# A nanobody against a fungal N-acetyltransferase domain

The binder covers a surface of strands and loops on an N-acetyltransferase domain-containing protein from leotiomyceta, including an acidic loop and the C-terminal tail. All structures and binding effects here are predicted by computer, not measured in a laboratory.

Target sequence: MAHMSSQTWQRDDFYISTDSSSIPLQQLNELFGQEDFSWGKPLAESQLRAMMDSSVCFALFKGHPSAAAPQLVGLGRWITDHVTVVYVNDIYVNKEYRGMGLARWMLECMDDKLKMLPDLRGTIMIVEKDTPTEQLYRKHFAMEDLAAPSILLDRKGPGSTS

Starting nanobody: EVQLLESGGGLVQAGDSLRLSCAASGRTFSIGKMGWFRQAPGKEREFVAAIYWKDGSTYYADSVKGRFTISRDNAKNTVYLQMNSLKPEDTAIYYCAAREPVHGLMQAGGVEYRYWGQGTQVTVSS

The predicted pose of the binder on its target:
């Protein structure tokens, strides 16, 4: 199976990496345990590893990539076959680092990787309607409404927080 | 379309207990979580506690863990904040907040509460 190469982007005192081995599991679960991470919850470490191994994780760190102790401050995650479809999930930046353009920067990094998929049929995400976050994705990630006559159907699983 | 009304604030001494209530009215079937925030003079509003409506999961700020307990009464659409071992540092206006459920596959950079009460003053004297 073709595997997208890991990549690192740097800006100011932050970096984004797609190297899943660089993500500290405890810090990832602390991120999932934040009160305002309302769509999910921490996972048992074995399930957390399985999730990461089946995803492309855009991990946002504070500091420099050469630092001995990484500080995870945000995440974006793709579920994908690396060829035809990307589902974007778990975009989150810790509250103390918001308002610095970091989510927008993460979307730019994602766009770089999407351009490497010549057979991509589409990119999907679910966003809260009528929010600044929706406008961010429309303006800076080229997301549009699902074209008629198509609709999105879903089925809640046992892990749903709603 | 959801209105929130706090009650139970007041003046107490350090070490005392106090129970705040927040009654929700309007389209209450749309509530997914409710919580409490507080704001001391000259400080930013800070998170205190929250409870998810579906499964009752609770969250607390580190500064109140072990002293405060959030609970709910679904029949009355009311949440409570039991505040024990009160300290002068707990002095603030306490605000109730609520929001709709968030889809488990939703993409957001931290989901804001949408409905807010007017606040109730808690003053803890030393």
């Amino acid at each position: 199976m073709a595997h997208m190469s890991s990549q690192t982007w740097q800006r100011d005192d932050f970096y984004i990496s797609t190297d899943s081995s660089s993500i500290p599991l405890q810090q990832l679960n602390e991120l999932f345990g934040q009160e305002d991470f309302s769509w999910g919850k921490p996972l048992a470490e074995s399930q957390l590893r399985a999730m990461m191994d089946s995803s492309v994780c855009f991990a946002l760190f504070k500091g420099h990539p050469s630092a001995a102790a990484p500080q995870l401050v945000g995440l974006g995650r793709w579920i994908t076959d690396h060829v035809t479809v990307v589902y974007v999930n778990d975009i989150y930046v810790n509250k103390e680092y918001r308002g610095m353009g970091l989510a927008r920067w993460m979307l730019e990094c994602m766009d770089d990787k999407l351009k490497m998929l010549p057979d991509l049929r589409g990119t999907i995400m679910i966003v809260e309607k009528d929010t600044p976050t929706e406008q961010l994705y429309r303006k800076h990630f080229a997301m549009e409404d699902l074209a008629a006559p198509s609709i999105l159907l879903d089925r809640k699983g046992p892990g749903s927080t709603s | 379309e959801v209105q929130l009304l706090e009650s139970g604030g007041g003046l107490v001494q350090a070490g005392d207990s106090l129970r705040l209530s927040c009654a929700a009215s309007g389209r209450t079937f749309s509530i997914g979580k409710m919580g409490w925030f507080r704001q001391a003079p000259g400080k930013e509003r800070e998170f205190v506690a929250a409870i998810y409506w579906k499964d009752g999961s609770t969250y607390y700020a580190d500064s109140v863990k072990g002293r405060f307990t959030i609970s709910r009464d679904n029949a009355k659409n009311t949440v409570y904040l039991q505040m024990n071992s009160l300290k002068p540092e707990d002095t603030a206006i306490y605000y109730c907040a609520a929001r709709e459920p968030v889809h488990g596959l939703m993409q957001a950079g931290g989901v804001e509460y949408r409905y807010w009460g007017q606040g109730t003053q808690v003053t803890v004297s030393s």

Numbering is sequential along each chain rather than following an antibody scheme. Mutations are always in the binder, and each design is compared with the running best it is built on.

## 1. p.Gln107Ala

Carrying p.Gln107Ala, the binder is predicted to attach to the target more firmly. In CDR3, Gln107 hydrogen-bonds to target residues Val88 to Asp90, and its backbone pairs with the target's Ile126. Alanine loses the side-chain bonds but extends the backbone pairing to the target's Asp90 and Ile91. A smaller residue may let the loop settle closer to these strands. The mutation is carried forward.

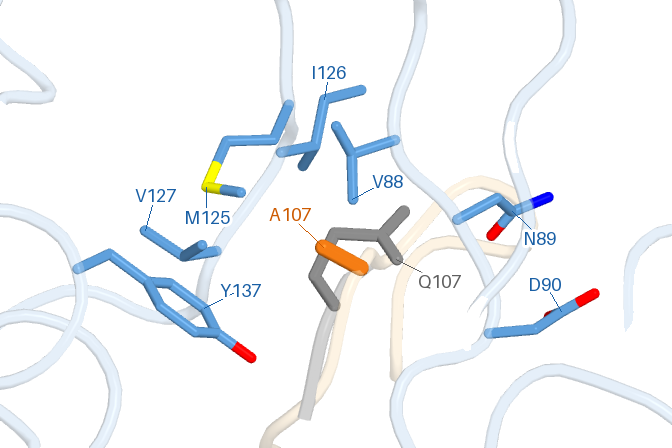
The p.Gln107Ala site near target Asn89, Asp90 and Ile126, with the old side chain gray, the new one orange and target residues blue. These views use one predicted model apiece and draw its polar contacts as dashes; a bond that most other predictions lack is treated as absent in the text.

## 2. p.His103Lys + p.Arg114Glu

The pair p.His103Lys + p.Arg114Glu probably impairs binding severely. In CDR3, His103 hydrogen-bonds to the target's Asp154, and Arg114 forms a salt bridge with the target's Glu128. The variant cannot be placed reliably on the target. Putting an acid opposite Glu128 is a plausible cause, though losing the histidine may also matter. Neither is kept.

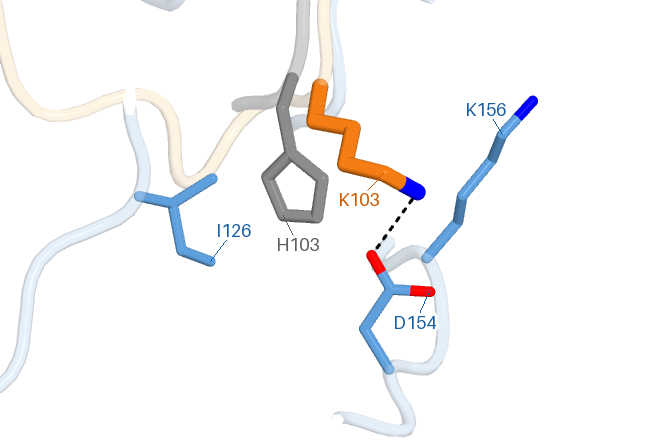
The p.His103Lys site with target Ile126, Asp154 and Lys156.

## 3. p.Ala107Leu + p.Val111Leu

Predicted binding verdict, p.Ala107Leu + p.Val111Leu in the binder: much worsened. Both mutations enlarge CDR3 residues, Ala107 against the target's Met125 and Val111 against its Asp36. No dependable model of the complex emerges. Leucine may crowd the backbone pairing at 107, but the two effects cannot be separated. Both are dropped.

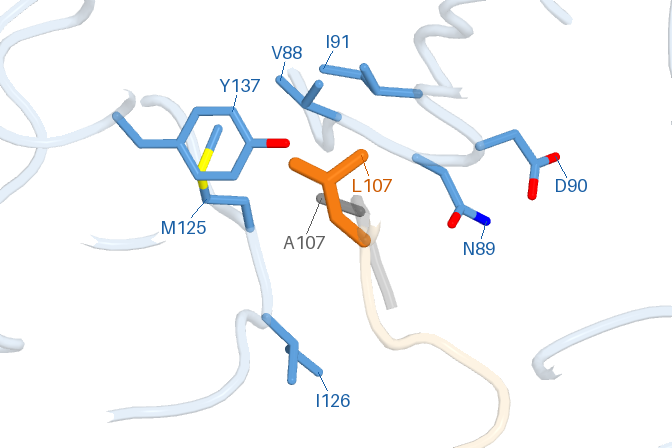
The p.Ala107Leu site with target Asp90, Ile91, Met125 and Ile126.

## 4. p.Tyr59Asp

As far as binding the target goes, p.Tyr59Asp is predicted to be detrimental. The CDR2 tyrosine rests against the target's Gln34 and Glu35, whereas aspartate only grazes Glu35. The salt bridge from binder Asp55 to target Lys41 also disappears. A short, negative side chain seems a poor partner for this acidic loop, and tyrosine stays.

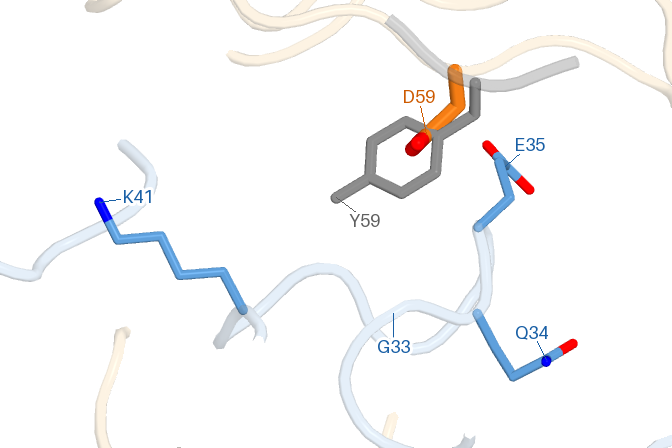
The p.Tyr59Asp site with target Gln34, Glu35 and Lys41.

## 5. p.Val102His

According to the prediction, the p.Val102His variant binds the target about as well as the running best. Histidine preserves this CDR3 position's contact with the target's Ser38 and Trp39 and adds a hydrogen bond to Ser38. However, binder Glu112 now lies near the target's Glu35 and Asp36, where repulsion may cancel the gain. Valine is retained.

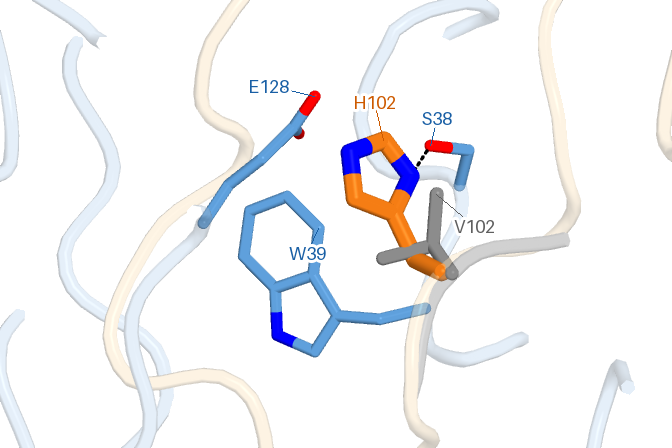
The p.Val102His site with target Ser38, Trp39 and Glu128.

## 6. p.Ala50Lys + p.His103Tyr + p.Leu105Trp

With p.Ala50Lys + p.His103Tyr + p.Leu105Trp, the binder is expected to attach less firmly. Lys50 in CDR2 bonds to the backbone of target Glu35, but binder Lys33 loses its salt bridge to that residue. In CDR3, Tyr103 trades the hydrogen bond to target Asp154 for contact with target Lys156 and Ser162, while Trp105 stays on target Tyr87 and also reaches Ile126. The lost polar bonds may outweigh the added surface. None is kept.

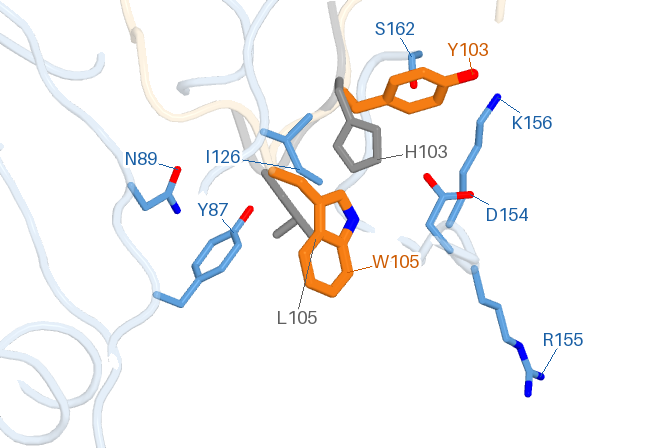
The p.Leu105Trp and p.His103Tyr sites with target Tyr87, Ile126, Asp154 and Lys156.

## 7. p.Asp55Glu

The mutation p.Asp55Glu probably makes no real difference to binding. The longer CDR2 acid gives up the salt bridge to target Lys41 and lies against target Thr161, while binder Gly110 gains a backbone bond to target Asp36. The bridge therefore appears replaceable. The running best is unchanged.

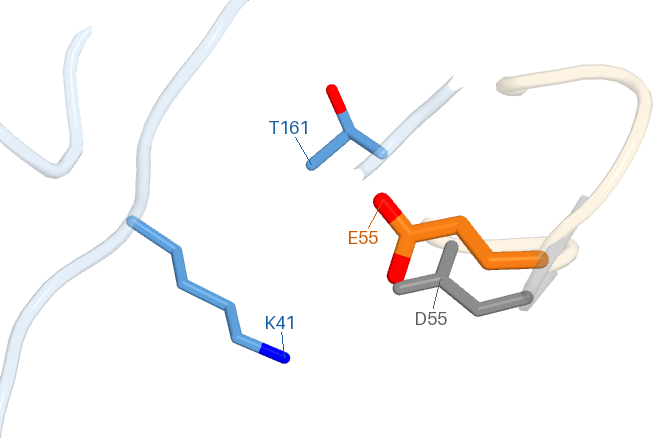
The p.Asp55Glu site with target Lys41 and Thr161.

## 8. p.Tyr59Lys + p.Gly110Phe

Predicted binding verdict, p.Tyr59Lys + p.Gly110Phe in the binder: improved. Where tyrosine leaned on the acidic loop, Lys59 hydrogen-bonds to the backbone of the target's Gly33, Gln34 and Gly40, as suits an amino group facing carbonyl oxygens. In CDR3, Gly110 offered a backbone bond to target Ser38; phenylalanine instead sets a ring among the target's Asp36, Tyr92, Arg98 and Thr133. Either change could explain the gain, and both are carried forward.

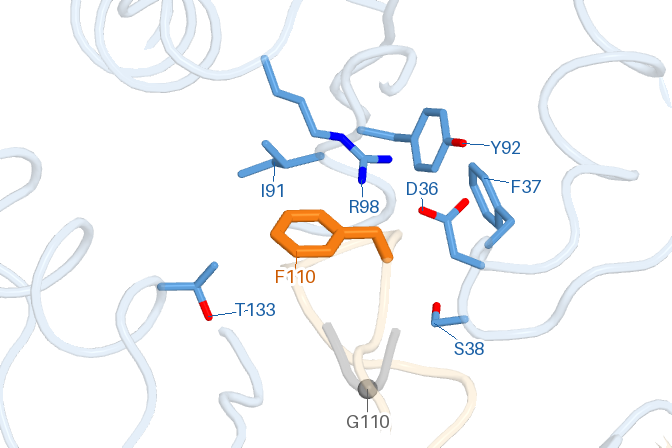
The p.Gly110Phe site with target Asp36, Tyr92, Arg98 and Thr133, the old binder superimposed on the new pose.

## 9. p.Tyr52Phe + p.Ser57Asn + p.Leu105Asn

For binding the target, p.Tyr52Phe + p.Ser57Asn + p.Leu105Asn is predicted to be beneficial. In CDR2, removing the hydroxyl at 52 exchanges a bond to the backbone of target Glu35 for contact with target Trp39 and Gly40. Asn57 bonds to the Gly40 backbone, where serine had no lasting partner. In CDR3, Asn105 meets target Tyr87 much as leucine did, and binder Met106 gains backbone pairing with target Asp90. The credit cannot be divided, and all three are kept.

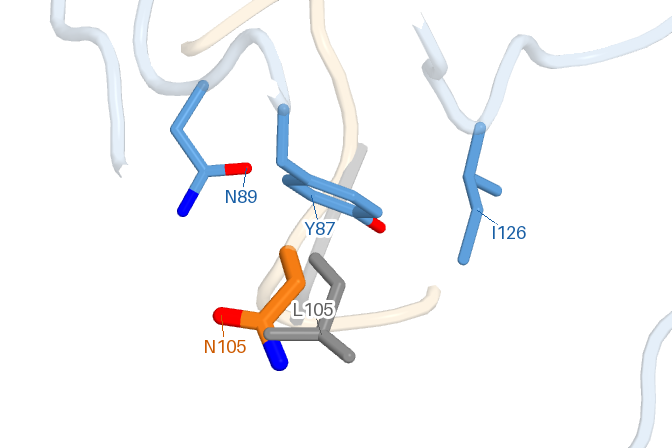
The p.Leu105Asn site with target Tyr87, Asn89 and Ile126.

## 10. p.Asp55Asn + p.Ala107Asp + p.Phe110Tyr + p.Arg114Met

According to the prediction, the p.Asp55Asn + p.Ala107Asp + p.Phe110Tyr + p.Arg114Met variant binds far worse than the running best. Its position on the target is too uncertain to read contacts from. The mutations remove the charges that bridged to target Lys41 and Glu128, add a hydroxyl to the ring beside target Tyr92, and put an acid at 107, near target Asp90. Burying that acid could be especially costly. All are discarded.

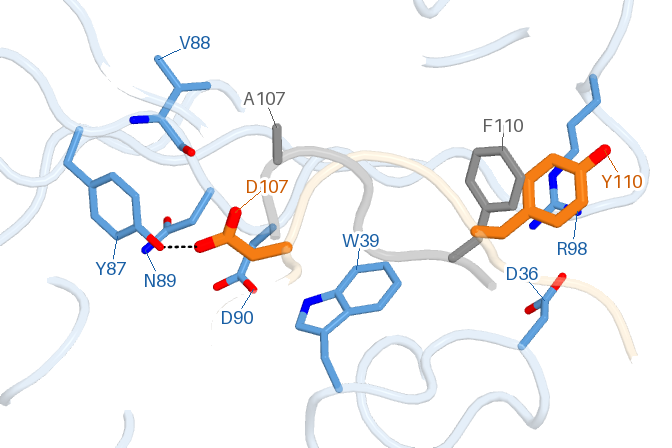
The p.Ala107Asp and p.Phe110Tyr sites with target Asp36, Asn89, Asp90 and Arg98.

## 11. p.Asp55Ile + p.Gly104Asp + p.Val111Leu + p.Tyr113Met

Carrying p.Asp55Ile + p.Gly104Asp + p.Val111Leu + p.Tyr113Met, the binder should, by prediction, attach more firmly. Ile55 replaces the salt bridge with nonpolar contact against target Gly40, Lys41 and Thr161. In CDR3, Gly104 made little contact, whereas aspartate hydrogen-bonds to the target's tail at Ser160, Thr161 and Ser162, whose hydroxyls suit a carboxylate. Met113 loses tyrosine's bond to target Glu35.

Leu111 preserves valine's contacts with target Asp36 and Ser38, and its tolerance here points toward Leu107 as the problem in design 3. All four are carried forward, with no single one shown to be responsible.

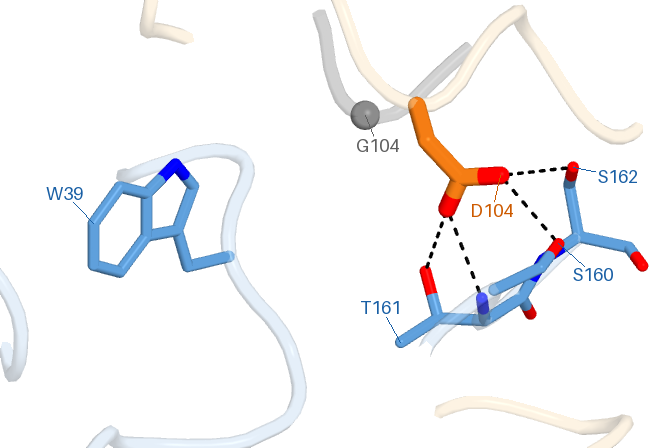
The p.Gly104Asp site with target Trp39, Ser160, Thr161 and Ser162.

## 12. p.Gly109Phe + p.Phe110Tyr

The pair p.Gly109Phe + p.Phe110Tyr probably impairs binding. In CDR3, Gly109 pairs its backbone with the target's Ser38 and Ile91; phenylalanine loses these bonds and lies against target Phe37, Ser38 and Asp90. Tyr110 stays beside target Tyr92 but shifts from Asp36 and Thr133 toward Val93 and Arg98. The loop may need glycine's small size to sit close. Neither is kept.

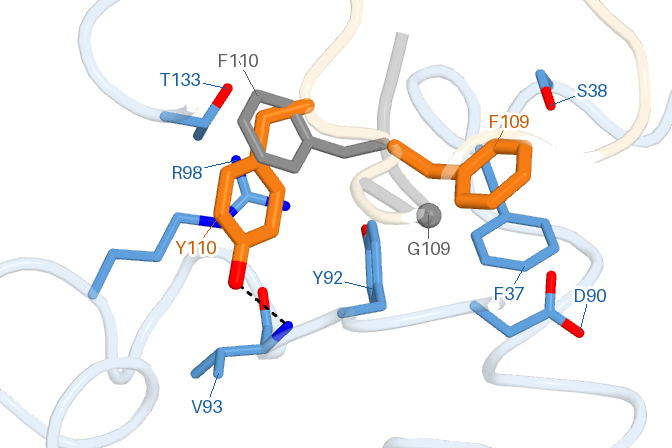
The p.Gly109Phe and p.Phe110Tyr sites with target Phe37, Ser38, Tyr92 and Val93.

## 13. p.Asn105Leu + p.Ala107Ile + p.Phe110Gly

Predicted binding verdict, p.Asn105Leu + p.Ala107Ile + p.Phe110Gly in the binder: greatly worsened. Leu105 keeps only its backbone bond to target Tyr87. Ile107 touches more of the target but loses backbone pairing with its Asp90 and Ile91, and Gly110 largely vacates the site beside target Tyr92. Binder Met106 and Gly109 also lose backbone bonds, suggesting that bulk at 107, the missing ring or both unseat the loop. All are dropped.

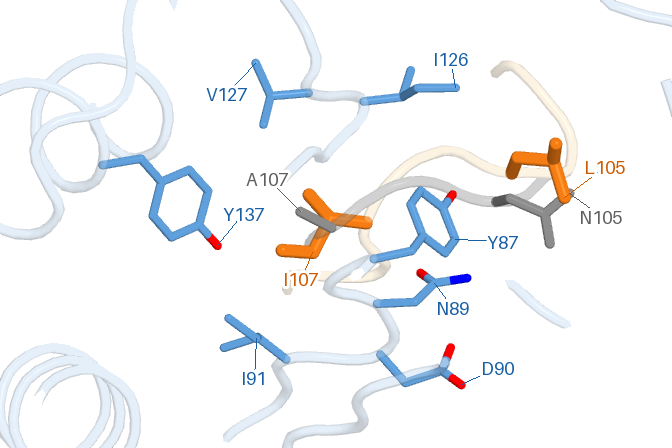
The p.Ala107Ile and p.Asn105Leu sites with target Tyr87, Asp90, Ile91 and Ile126.

## 14. p.Lys54Pro + p.Lys59Arg + p.Leu111Ile

In terms of predicted binding, p.Lys54Pro + p.Lys59Arg + p.Leu111Ile is detrimental. Proline in CDR2 removes a positive charge near target Lys156, but also a bond to the backbone of target Ser162. Arg59 only brushes the acidic loop, losing lysine's bonds to the backbone of target Gln34, Phe37 and Trp39, so charge alone seems insufficient. Ile111 matches leucine's contacts, which makes the CDR2 changes the likelier cause. None is kept.

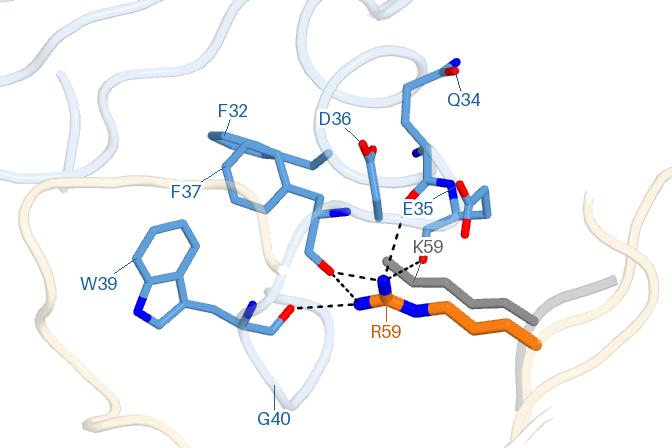
The p.Lys59Arg site with target Gln34, Glu35, Phe37 and Trp39.

## 15. p.Val102Phe + p.Asp104Tyr + p.Leu111Lys

According to the prediction, the p.Val102Phe + p.Asp104Tyr + p.Leu111Lys variant binds far worse than the running best. Phe102 keeps the backbone bond to target Ser162 and adds contact with target Ser38. Tyr104 bonds to target Asp154 and Lys156 at the expense of aspartate's bonds to the tail, and Lys111 leaves target Asp36 and Ser38. Losing these two anchors plausibly explains the decline. All are discarded.

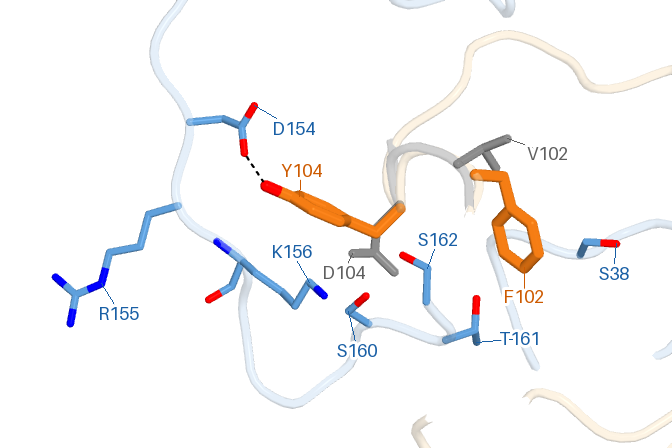
The p.Asp104Tyr and p.Val102Phe sites with target Ser38, Asp154, Lys156 and Ser160 to Ser162.

## What the predictions favor

The best overall is design 11, which accumulates the mutations of designs 1, 8, 9 and 11. It is predicted to bind far better than the starting nanobody, with a confidently modelled interface.

Final nanobody: EVQLLESGGGLVQAGDSLRLSCAASGRTFSIGKMGWFRQAPGKEREFVAAIFWKIGNTKYADSVKGRFTISRDNAKNTVYLQMNSLKPEDTAIYYCAAREPVHDNMAAGFLEMRYWGQGTQVTVSS

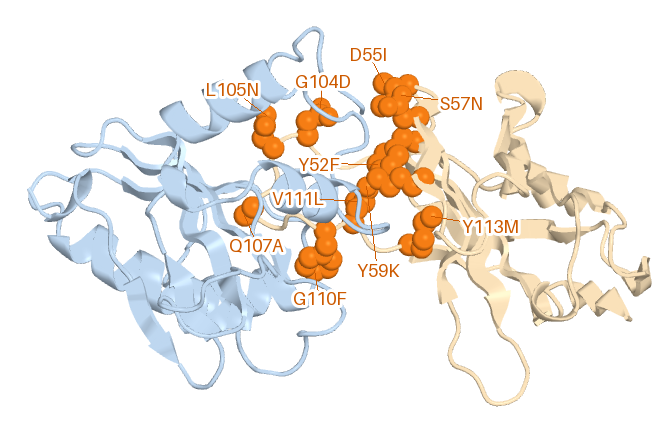
The final complex, with the target pale blue, the binder pale orange and side chains that differ from the start as orange spheres.

The predictions favor a CDR3 whose backbone, at 106, 107, 109 and 111, pairs with the target's Asp36, Ser38, Asp90, Ile91 and Ile126. Alanine at 107 has the most direct support. The other preferences come from combined mutations: glycine at 109, phenylalanine at 110 beside target Tyr92, and an aliphatic residue at 111. Around this core, binder Asp104 holds the target's tail, His103 meets target Asp154, and Arg99 and Arg114 bridge to target Glu128. In CDR2, the models favor Lys59 and Asn57 bonding to the backbone of the acidic loop, with nonpolar Phe52 and Ile55 near target Gly40.

The changes to avoid, on these predictions, are bulk at 107 or 109, an acid at 59, 107 or 114, and larger side chains that gain contact at the cost of backbone hydrogen bonds.